# Side-chain changes in a nanobody designed against Gar1

The target is Gar1 from the Methanococcales, a protein of the H/ACA RNA-protein complex that converts uridine in RNA to pseudouridine.

Target sequence (possibly a single domain): MEKIELLHETPKGKLIGLGKNQIPIGSMVGITENKKFLRIGIIYDIFGPITRPYVKIIPDDSAKAEIALKNKYLIIKPKNNSKKSYRNKKARKN

The site spans strand residues Met28, Ile31, Glu33 and Lys36 to Arg39, helical residues Lys64, Glu66, Ile67, Lys70 and Asn71, and loop residues Asp61 and Lys77. The binder is a nanobody, numbered sequentially along its chain rather than by an antibody scheme.

Starting sequence: QVQLVESGGGLVQAEGSLRLSCLVSGDVPSFLLVGWYRQAPGKQREFVARIIWDDRTKYADSVRGRFTISKDNSKKTLYLQMGSLQPEDTAVYYCRLDGSIAYWGQGTQVTVSS

The predicted pose of the binder on its target:
Amino acid sequence: MEKIELLHETPKGKLIGLGKNQIPIGSMVGITENKKFLRIGIIYDIFGPITRPYVKIIPDDSAKAEIALKNKYLIIKPKNNSKKSYRNKKARKN
Amino acid sequence: QVQLVESGGGLVQAEGSLRLSCLVSGDVPSFLLVGWYRQAPGKQREFVARIIWDDRTKYADSVRGRFTISKDNSKKTLYLQMGSLQPEDTAVYYCRLDGSIAYWGQGTQVTVSS
């Protein structure tokens, strides 16, 4: 499971972390506890070195940002975009 | 499938107390982030209180000191103890559970008479 190591919170309440490789913008991030997933927020921007990118995350709210920072790490969950076109036609996209 | 069912609402006199319960059923063995919201007629739904898995709490300023949120993981139940109730606390109260998406209960009416 891909993880993001959180570094700090910006003054405007966004989270900055380090990824290991390219991660799609819009990917959901969260915490897994007892096999259940708590969504923290969405990857908003990715910048810096290609091999060790910085990741900017918009948390859903301040409570979730606090939980994330205490946890230090977030799990990346694959983005679940519109599936109806895949269901009606043979899916082709990554 | 996750379902939330609130109970414990009703009519209560000002300065009175009421305890709301929210039973969570389905595939949710632990509460990571759960809370209460309320909506008065003609107003937007507003935050009341929330509790996270390590029991840290947060309250809206309007209820701090009067309301207490708690949870019982083994019973899959979220509680809101409401004290010193005032007419402005009149609203439909909703419980919420956050997982991959947010889950909401149907709401329970609380009416505070003067």
């Amino acid at each position: 499971m891909e993880k993001i190591e959180l570094l700090h919170e910006t003054p405007k309440g966004k989270l900055i972390g380090l990824g290991k490789n390219q991660i799609p913008i819009g990917s959901m991030v969260g915490i897994t506890e007892n096999k259940k997933f708590l969504r923290i927020g969405i990857i908003y921007d990715i910048f810096g070195p290609i091999t060790r990118p910085y990741v900017k995350i918009i948390p859903d709210d301040s409570a979730k940002a606090e939980i994330a920072l205490k946890n230090k790490y977030l799990i990346i969950k694959p983005k679940n975009n519109s599936k109806k076109s895949y269901r009606n036609k043979k899916a082709r996209k990554n | 499938q996750v379902q939330l069912v609130e109970s414990g609402g009703g009519l209560v006199q000002a300065e009175g107390s009421l305890r709301l319960s929210c039973l969570v059923s389905g595939d949710v063995p632990s509460f990571l982030l759960v809370g209460w919201y309320r909506q008065a007629p003609g107003k937007q739904r507003e935050f009341v209180a929330r509790i996270i898995w390590d029991d840290r709490t947060k309250y809206a300023d309007s209820v701090r000191g009067r309301f207490t949120i708690s949870k019982d993981n083994s019973k899959k139940t979220l509680y809101l103890q409401m004290g010193s109730l005032q007419p402005e606390d009149t609203a439909v109260y909703y419980c919420r559970l956050d997982g991959s998406i947010a889950y909401w209960g149907q709401g329970t009416q609380v009416t505070v008479s003067s």

All structures and effects on binding are computed, and are best read as plausible estimates rather than measurements. Each variant is made from, and compared with, the best design so far, called the working design.

## 1. L32Q + R56P

With L32Q + R56P, predicted affinity is much lower, and the binder has no reliable placement. Leu32 in CDR1 originally lies against the target's Glu33, Lys36, Phe37 and Leu38, where polar glutamine probably fits less well. Proline removes a like-charge pairing between CDR2 and the target's Lys70, but also constrains the backbone, so either change could be responsible.

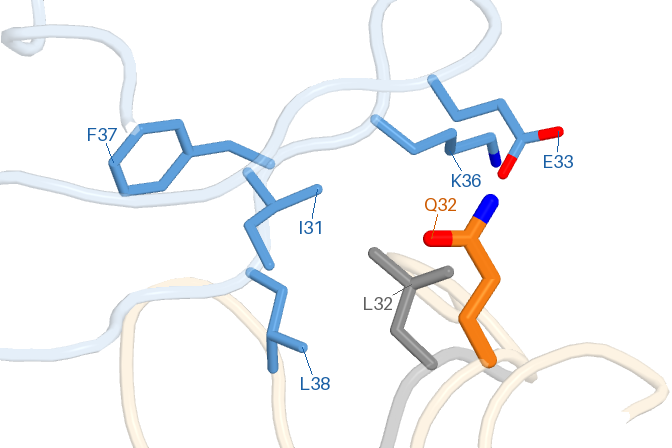
L32Q beside the target's Glu33, Lys36, Phe37 and Leu38, with the old side chain gray, the new one orange and target residues blue. Dashes in these pictures mark polar contacts in a single prediction; only those that persist from model to model count as bonds in the text.

## 2. L33F + D54F

L33F + D54F is predicted to destabilize the complex severely, leaving the binding mode uncertain. Leu33 in CDR1 fits against the target's Leu38, Lys64 and Ile67, a space that may be too tight for a ring. Asp54 in CDR2 has no persistent target contact, although replacing it could affect its own loop.

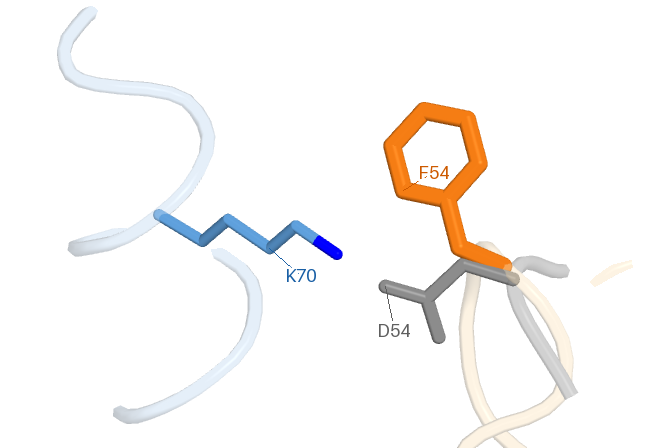
D54F near the target's Lys70, with the variant overlaid on the earlier design's pose.

## 3. P29L + L33V

Predicted affinity falls sharply with P29L + L33V, and no dependable complex emerges. Pro29 rests on the target's Lys36 and may stiffen CDR1. Valine keeps position 33 hydrophobic, but its shorter side chain may not span the gap between the target's Leu38 and Ile67.

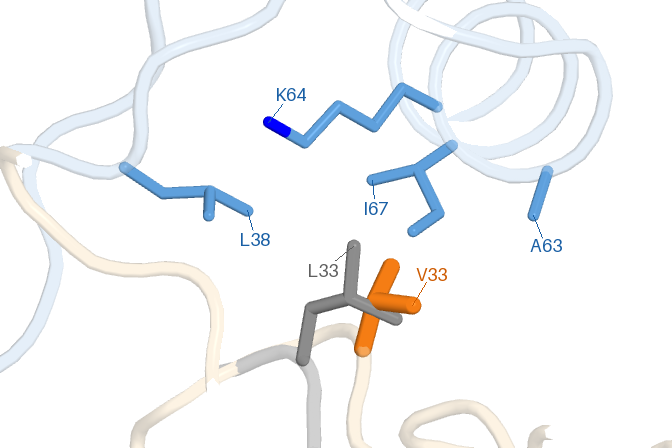
L33V among the target's Leu38, Ala63, Lys64 and Ile67.

## 4. V28Y + D98E

For V28Y + D98E, predicted affinity is lower. Tyrosine at CDR1 position 28 only grazes the target's Lys36, as valine does. In CDR3, Glu98 keeps the salt bridge to the target's Lys64 but loses the packing that Asp98 provides, while the binder's Arg96 no longer lies near that lysine. The longer acid may preserve the charge pairing at the cost of a close fit.

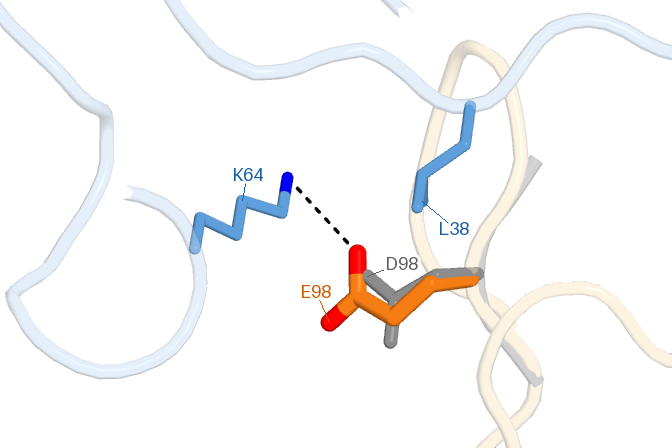
D98E beside the target's Leu38 and Lys64, with the old binder overlaid on the new pose.

## 5. I52F + R56N

The CDR2 pair I52F + R56N is predicted to destabilize the complex, and the resulting pose is doubtful. Ile52 makes a hydrophobic contact with the target's Ile67, which a bulkier ring may disturb. Asparagine removes the positive charge near the target's Lys70, but any benefit is hidden in the net loss.

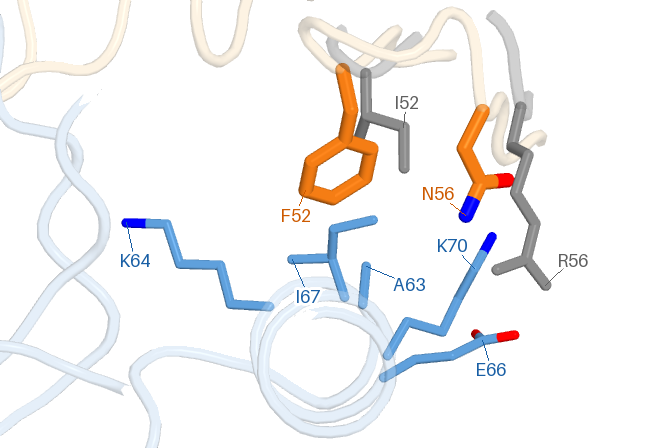
I52F + R56N beside the target's Lys64, Glu66, Ile67 and Lys70.

## 6. L32I + R50E

L32I + R50E gives much lower predicted affinity and no well-defined arrangement. Isoleucine branches closer to the backbone than leucine, which could spoil the fit of position 32 against the target's Phe37 and Leu38. Arg50 in CDR2 makes no consistent target contact, but its charge reversal may matter indirectly.

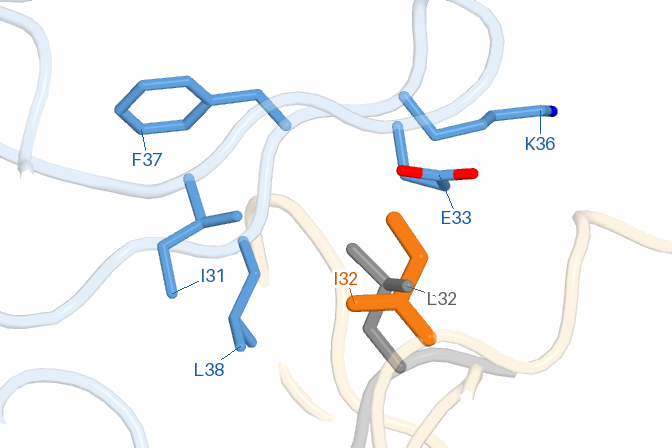
L32I against the target's Ile31, Glu33, Lys36, Phe37 and Leu38.

## 7. K58S + S100Q

With K58S + S100Q, predicted affinity is essentially unchanged, and the starting sequence remains the working design. Neither lysine nor serine at CDR2 position 58 engages the target steadily. In CDR3, Gln100 retains serine's backbone hydrogen bond to the target's Phe37 and its hydrogen bond to Lys77, and adds packing against Met28, Phe37 and Lys77. The extra contact brings no net gain in this pairing.

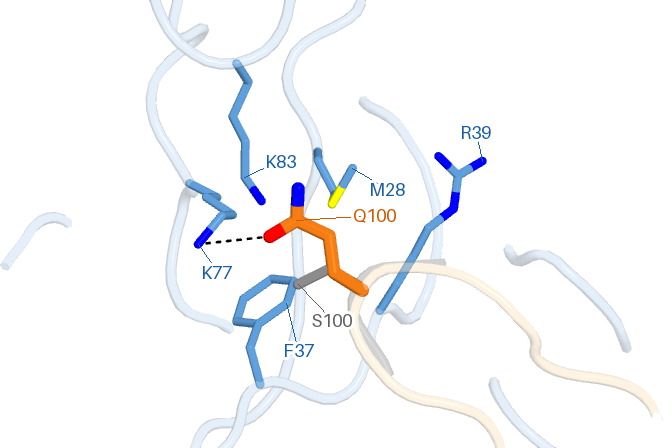
S100Q near the target's Met28, Phe37, Arg39 and Lys77.

## 8. V28F + G99A

V28F + G99A is predicted to stabilize the complex and becomes the working design. Phe28, like valine, only brushes the target's Lys36, and the binder's Pro29 loses its packing there. Ala99 in CDR3 keeps glycine's backbone hydrogen bond to the target's Arg39. These contacts do not explain the gain. Alanine may restrict the loop to a useful shape, but neither change is tested alone.

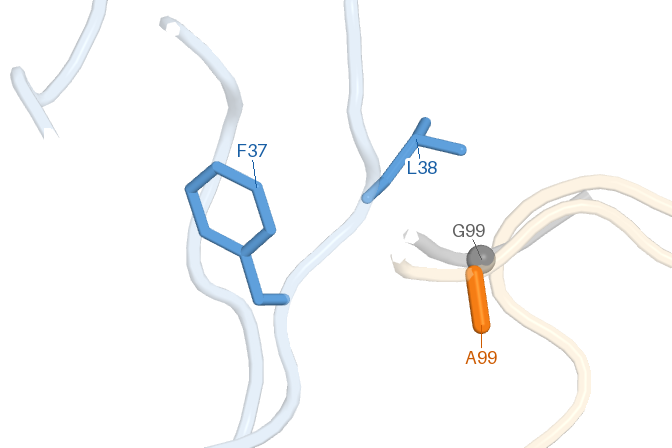
G99A beside the target's Phe37 and Leu38.

## 9. R50M + S100Y

Predicted affinity is far lower for R50M + S100Y, whose position on the target is unresolved. In the new working design, Arg50 lightly touches the target's Ile67, and Ser100 sits only loosely by the target's Met28, Phe37, Arg39 and Lys77. Tyrosine may be too large for that space, or losing the arginine may unsettle CDR2.

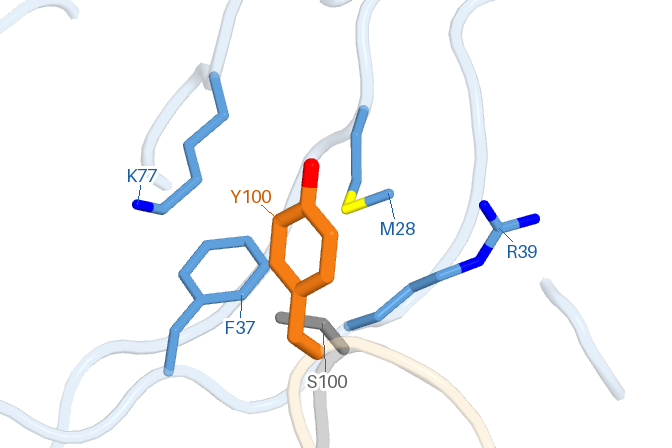
S100Y among the target's Met28, Phe37, Arg39 and Lys77.

## 10. S100N + Y103R

S100N + Y103R is predicted to destabilize the complex strongly, with no trustworthy pose. Asparagine is a modest enlargement of the loosely held Ser100, and Tyr103 in CDR3 has no lasting target contact, so the contacts offer little explanation. An added arginine may be unwelcome near such a basic site.

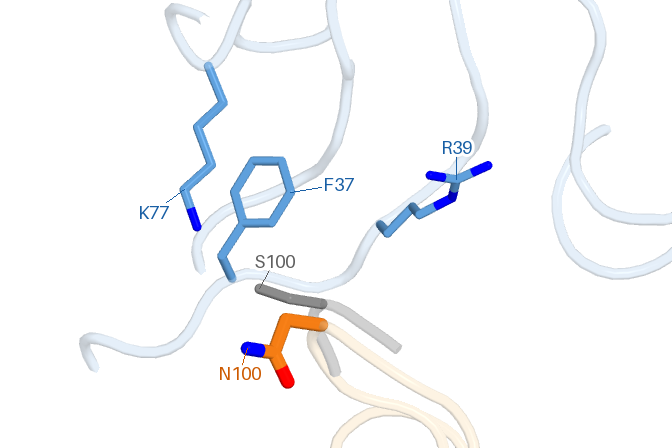
S100N near the target's Phe37, Arg39 and Lys77.

## 11. S30T + L32Y

In CDR1, S30T + L32Y makes predicted affinity much lower and leaves the docking uncertain. Ser30 lies against the target's Lys36, which Leu32 also contacts. An added methyl group and a large aromatic ring could together crowd this stretch of target strand.

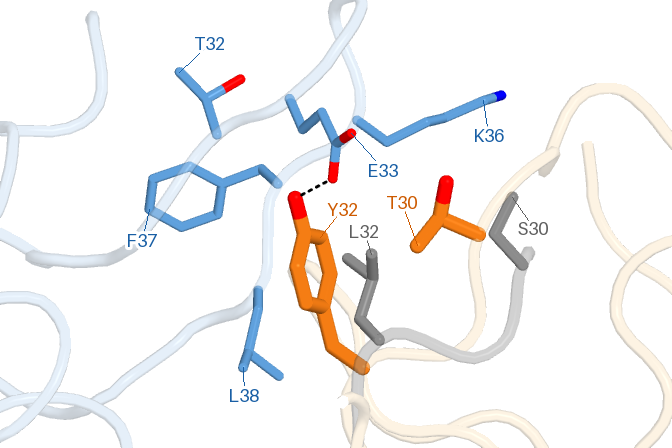
S30T + L32Y beside the target's Glu33, Lys36, Phe37 and Leu38.

## 12. L32F + S100T

For L32F + S100T, predicted affinity is again far lower, without a credible binding mode. Threonine adds only a methyl group at the loosely fitting position 100. Phenylalanine is the likelier cause, since it replaces the closely packed Leu32 with a rigid ring, and hydrophobicity alone may not suffice beside the target's Phe37 and Leu38.

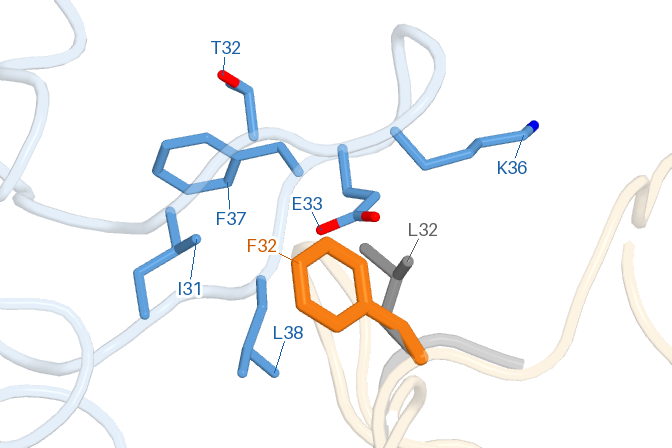
L32F against the target's Ile31, Glu33, Lys36, Phe37 and Leu38.

## 13. L33D + W53Y

A large destabilization is predicted for L33D + W53Y, and the binder cannot be placed reliably. Aspartate puts a charge where Leu33 meets the target's hydrophobic Leu38 and Ile67, a cost that the nearby Lys64 may not repay. Trp53 in CDR2 covers the target's Ile31, Glu33 and Ile67, and tyrosine offers less surface to do so.

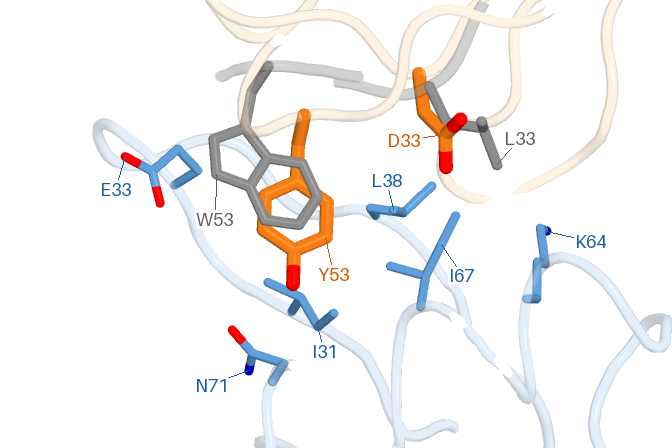
L33D + W53Y near the target's Ile31, Glu33, Leu38, Lys64 and Ile67, with the variant overlaid on the earlier design's pose.

## 14. I52L + D98A

I52L + D98A has much lower predicted affinity and an ill-defined interface. Alanine cannot form the salt bridge that Asp98 makes with the target's Lys64, plausibly the greater loss. Leucine also reshapes the contact between position 52 and the target's Ile67, so the effects cannot be separated.

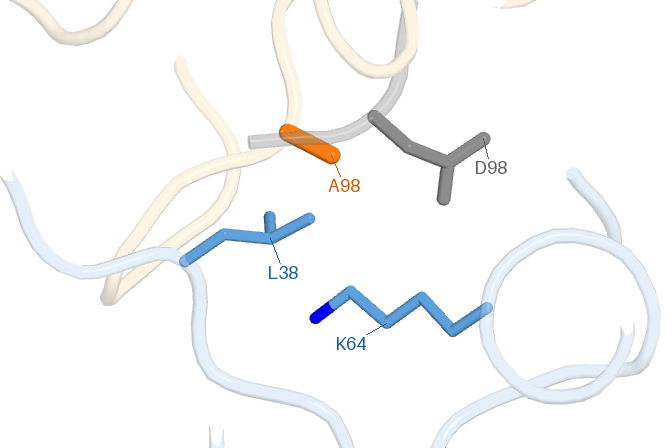
D98A beside the target's Leu38 and Lys64.

## 15. S100D + Y103L

Predicted affinity drops steeply with S100D + Y103L. Asp100 replaces serine's faint contacts with a salt bridge to the target's Lys77, but the binder's pose shifts. Position 103 remains without a steady target contact. The new charge pair may come at the expense of a better fit elsewhere.

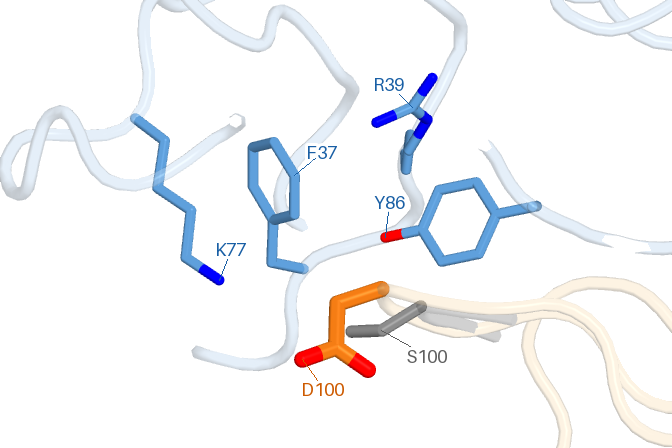
S100D near the target's Phe37, Arg39 and Lys77.

## 16. P29E + Y103L

P29E + Y103L is predicted to destabilize the complex. Glu29 presses on the target's Lys36, which proline only skims, but forms no salt bridge. The binder's Ser100 also regains its backbone hydrogen bond to the target's Phe37. These gains do not account for the loss, which may reflect a floppier CDR1 or an indirect effect of Leu103, still free of steady target contacts. Because the preceding variant shares Y103L and fares worse, Asp100 probably contributes to that larger drop.

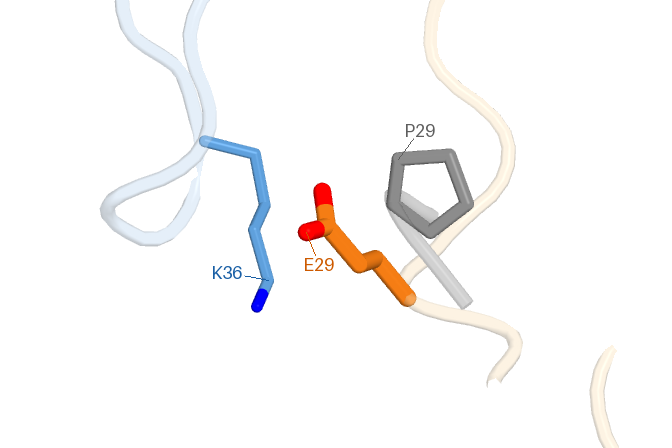
P29E beside the target's Lys36.

## 17. R96W + A99G

With R96W + A99G, predicted affinity is much lower and no convincing complex forms. In the working design, Arg96 of CDR3 lies near the like-charged Lys64 of the target, but also makes a salt bridge to the target's Asp61, which tryptophan cannot do. Glycine at 99 still bonds to the target's Arg39 in the starting design, so tryptophan is the likelier source of the disruption.

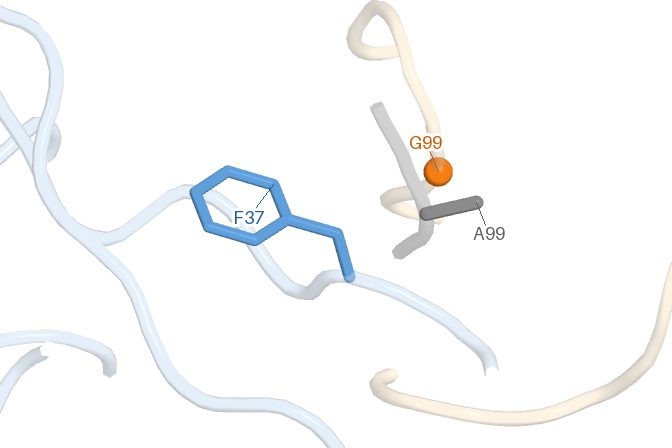
A99G beside the target's Phe37.

## 18. S30G + S100T

For S30G + S100T, predicted affinity is higher, and both changes enter the working design. Gly30 gives up most of serine's contact with the target's Lys36, while the binder's Phe28 gains a backbone hydrogen bond to that residue, perhaps because glycine lets CDR1 adjust. Thr100 settles against the target's Met28, a suitable partner for its methyl group. Credit cannot be divided, but threonine's tolerance here further implicates L32F in variant 12.

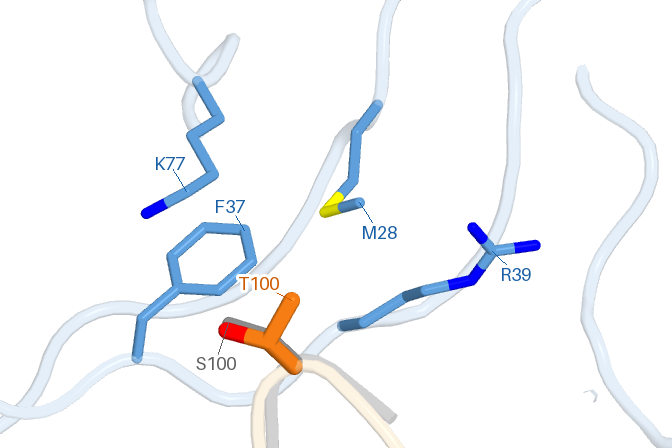
S100T among the target's Met28, Phe37, Arg39 and Lys77.

## 19. R50W + R96Y

R50W + R96Y is predicted to destabilize the complex greatly, leaving its geometry in doubt. Tryptophan adds bulk where Arg50 just reaches the target's Ile67, and tyrosine removes the salt bridge between Arg96 and the target's Asp61. As in variant 17, keeping that bridge seems to matter more than relieving repulsion from the target's Lys64.

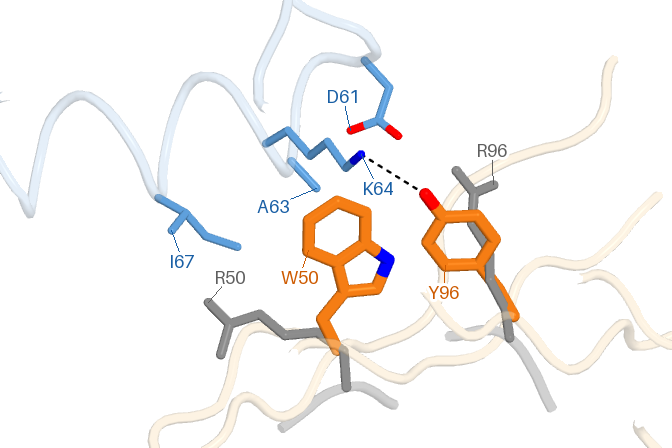
R50W + R96Y near the target's Asp61, Ala63, Lys64 and Ile67.

## What Gar1 asks of a binder

The best design is variant 18, which carries V28F + S30G + G99A + S100T. Its predicted affinity is far higher than that of the starting design, and its interface is modelled with confidence.

Final sequence: QVQLVESGGGLVQAEGSLRLSCLVSGDFPGFLLVGWYRQAPGKQREFVARIIWDDRTKYADSVRGRFTISKDNSKKTLYLQMGSLQPEDTAVYYCRLDATIAYWGQGTQVTVSS

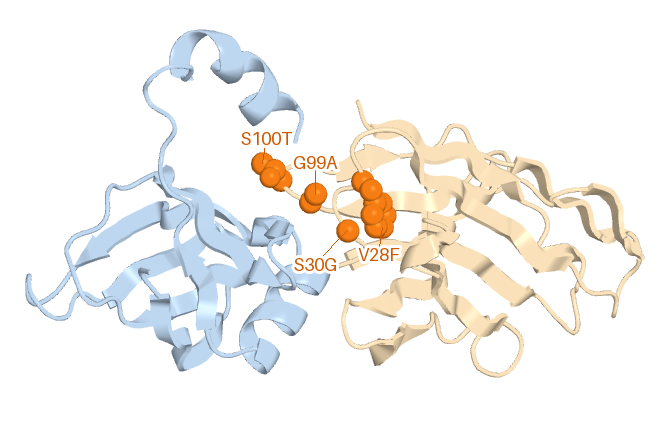
The final complex, with the target pale blue, the binder pale orange and side chains that differ from the start as orange spheres.

The predictions favor a closely fitted hydrophobic center. The binder's Leu32 lies on the target strand around Phe37 and Leu38, Leu33 spans the target's Leu38 and Ile67, and Ile52 and Trp53 also meet Ile67, with the tryptophan extending to Ile31 and Glu33. Every variant that alters these positions has lower predicted affinity, although each carries a second change.

Around this center, the predictions favor keeping the binder's Asp98 paired with the target's Lys64, and Arg96 with the target's Asp61. The binder's Lys58 also pairs with the target's Glu66 in the final model, though its earlier replacement appears tolerated. The predicted gains come with phenylalanine at 28 and alanine at 99, whose backbones bond to the target's Lys36 and Arg39 respectively, and with glycine at 30 and a compact threonine at 100 against the target's Met28.

The predictions argue against rings, polar groups or altered branching in place of the central leucines, against replacing Arg50, Arg96 or Tyr103, and against tyrosine or aspartate at 100. They favor preserving the overall fit over adding an isolated contact or salt bridge.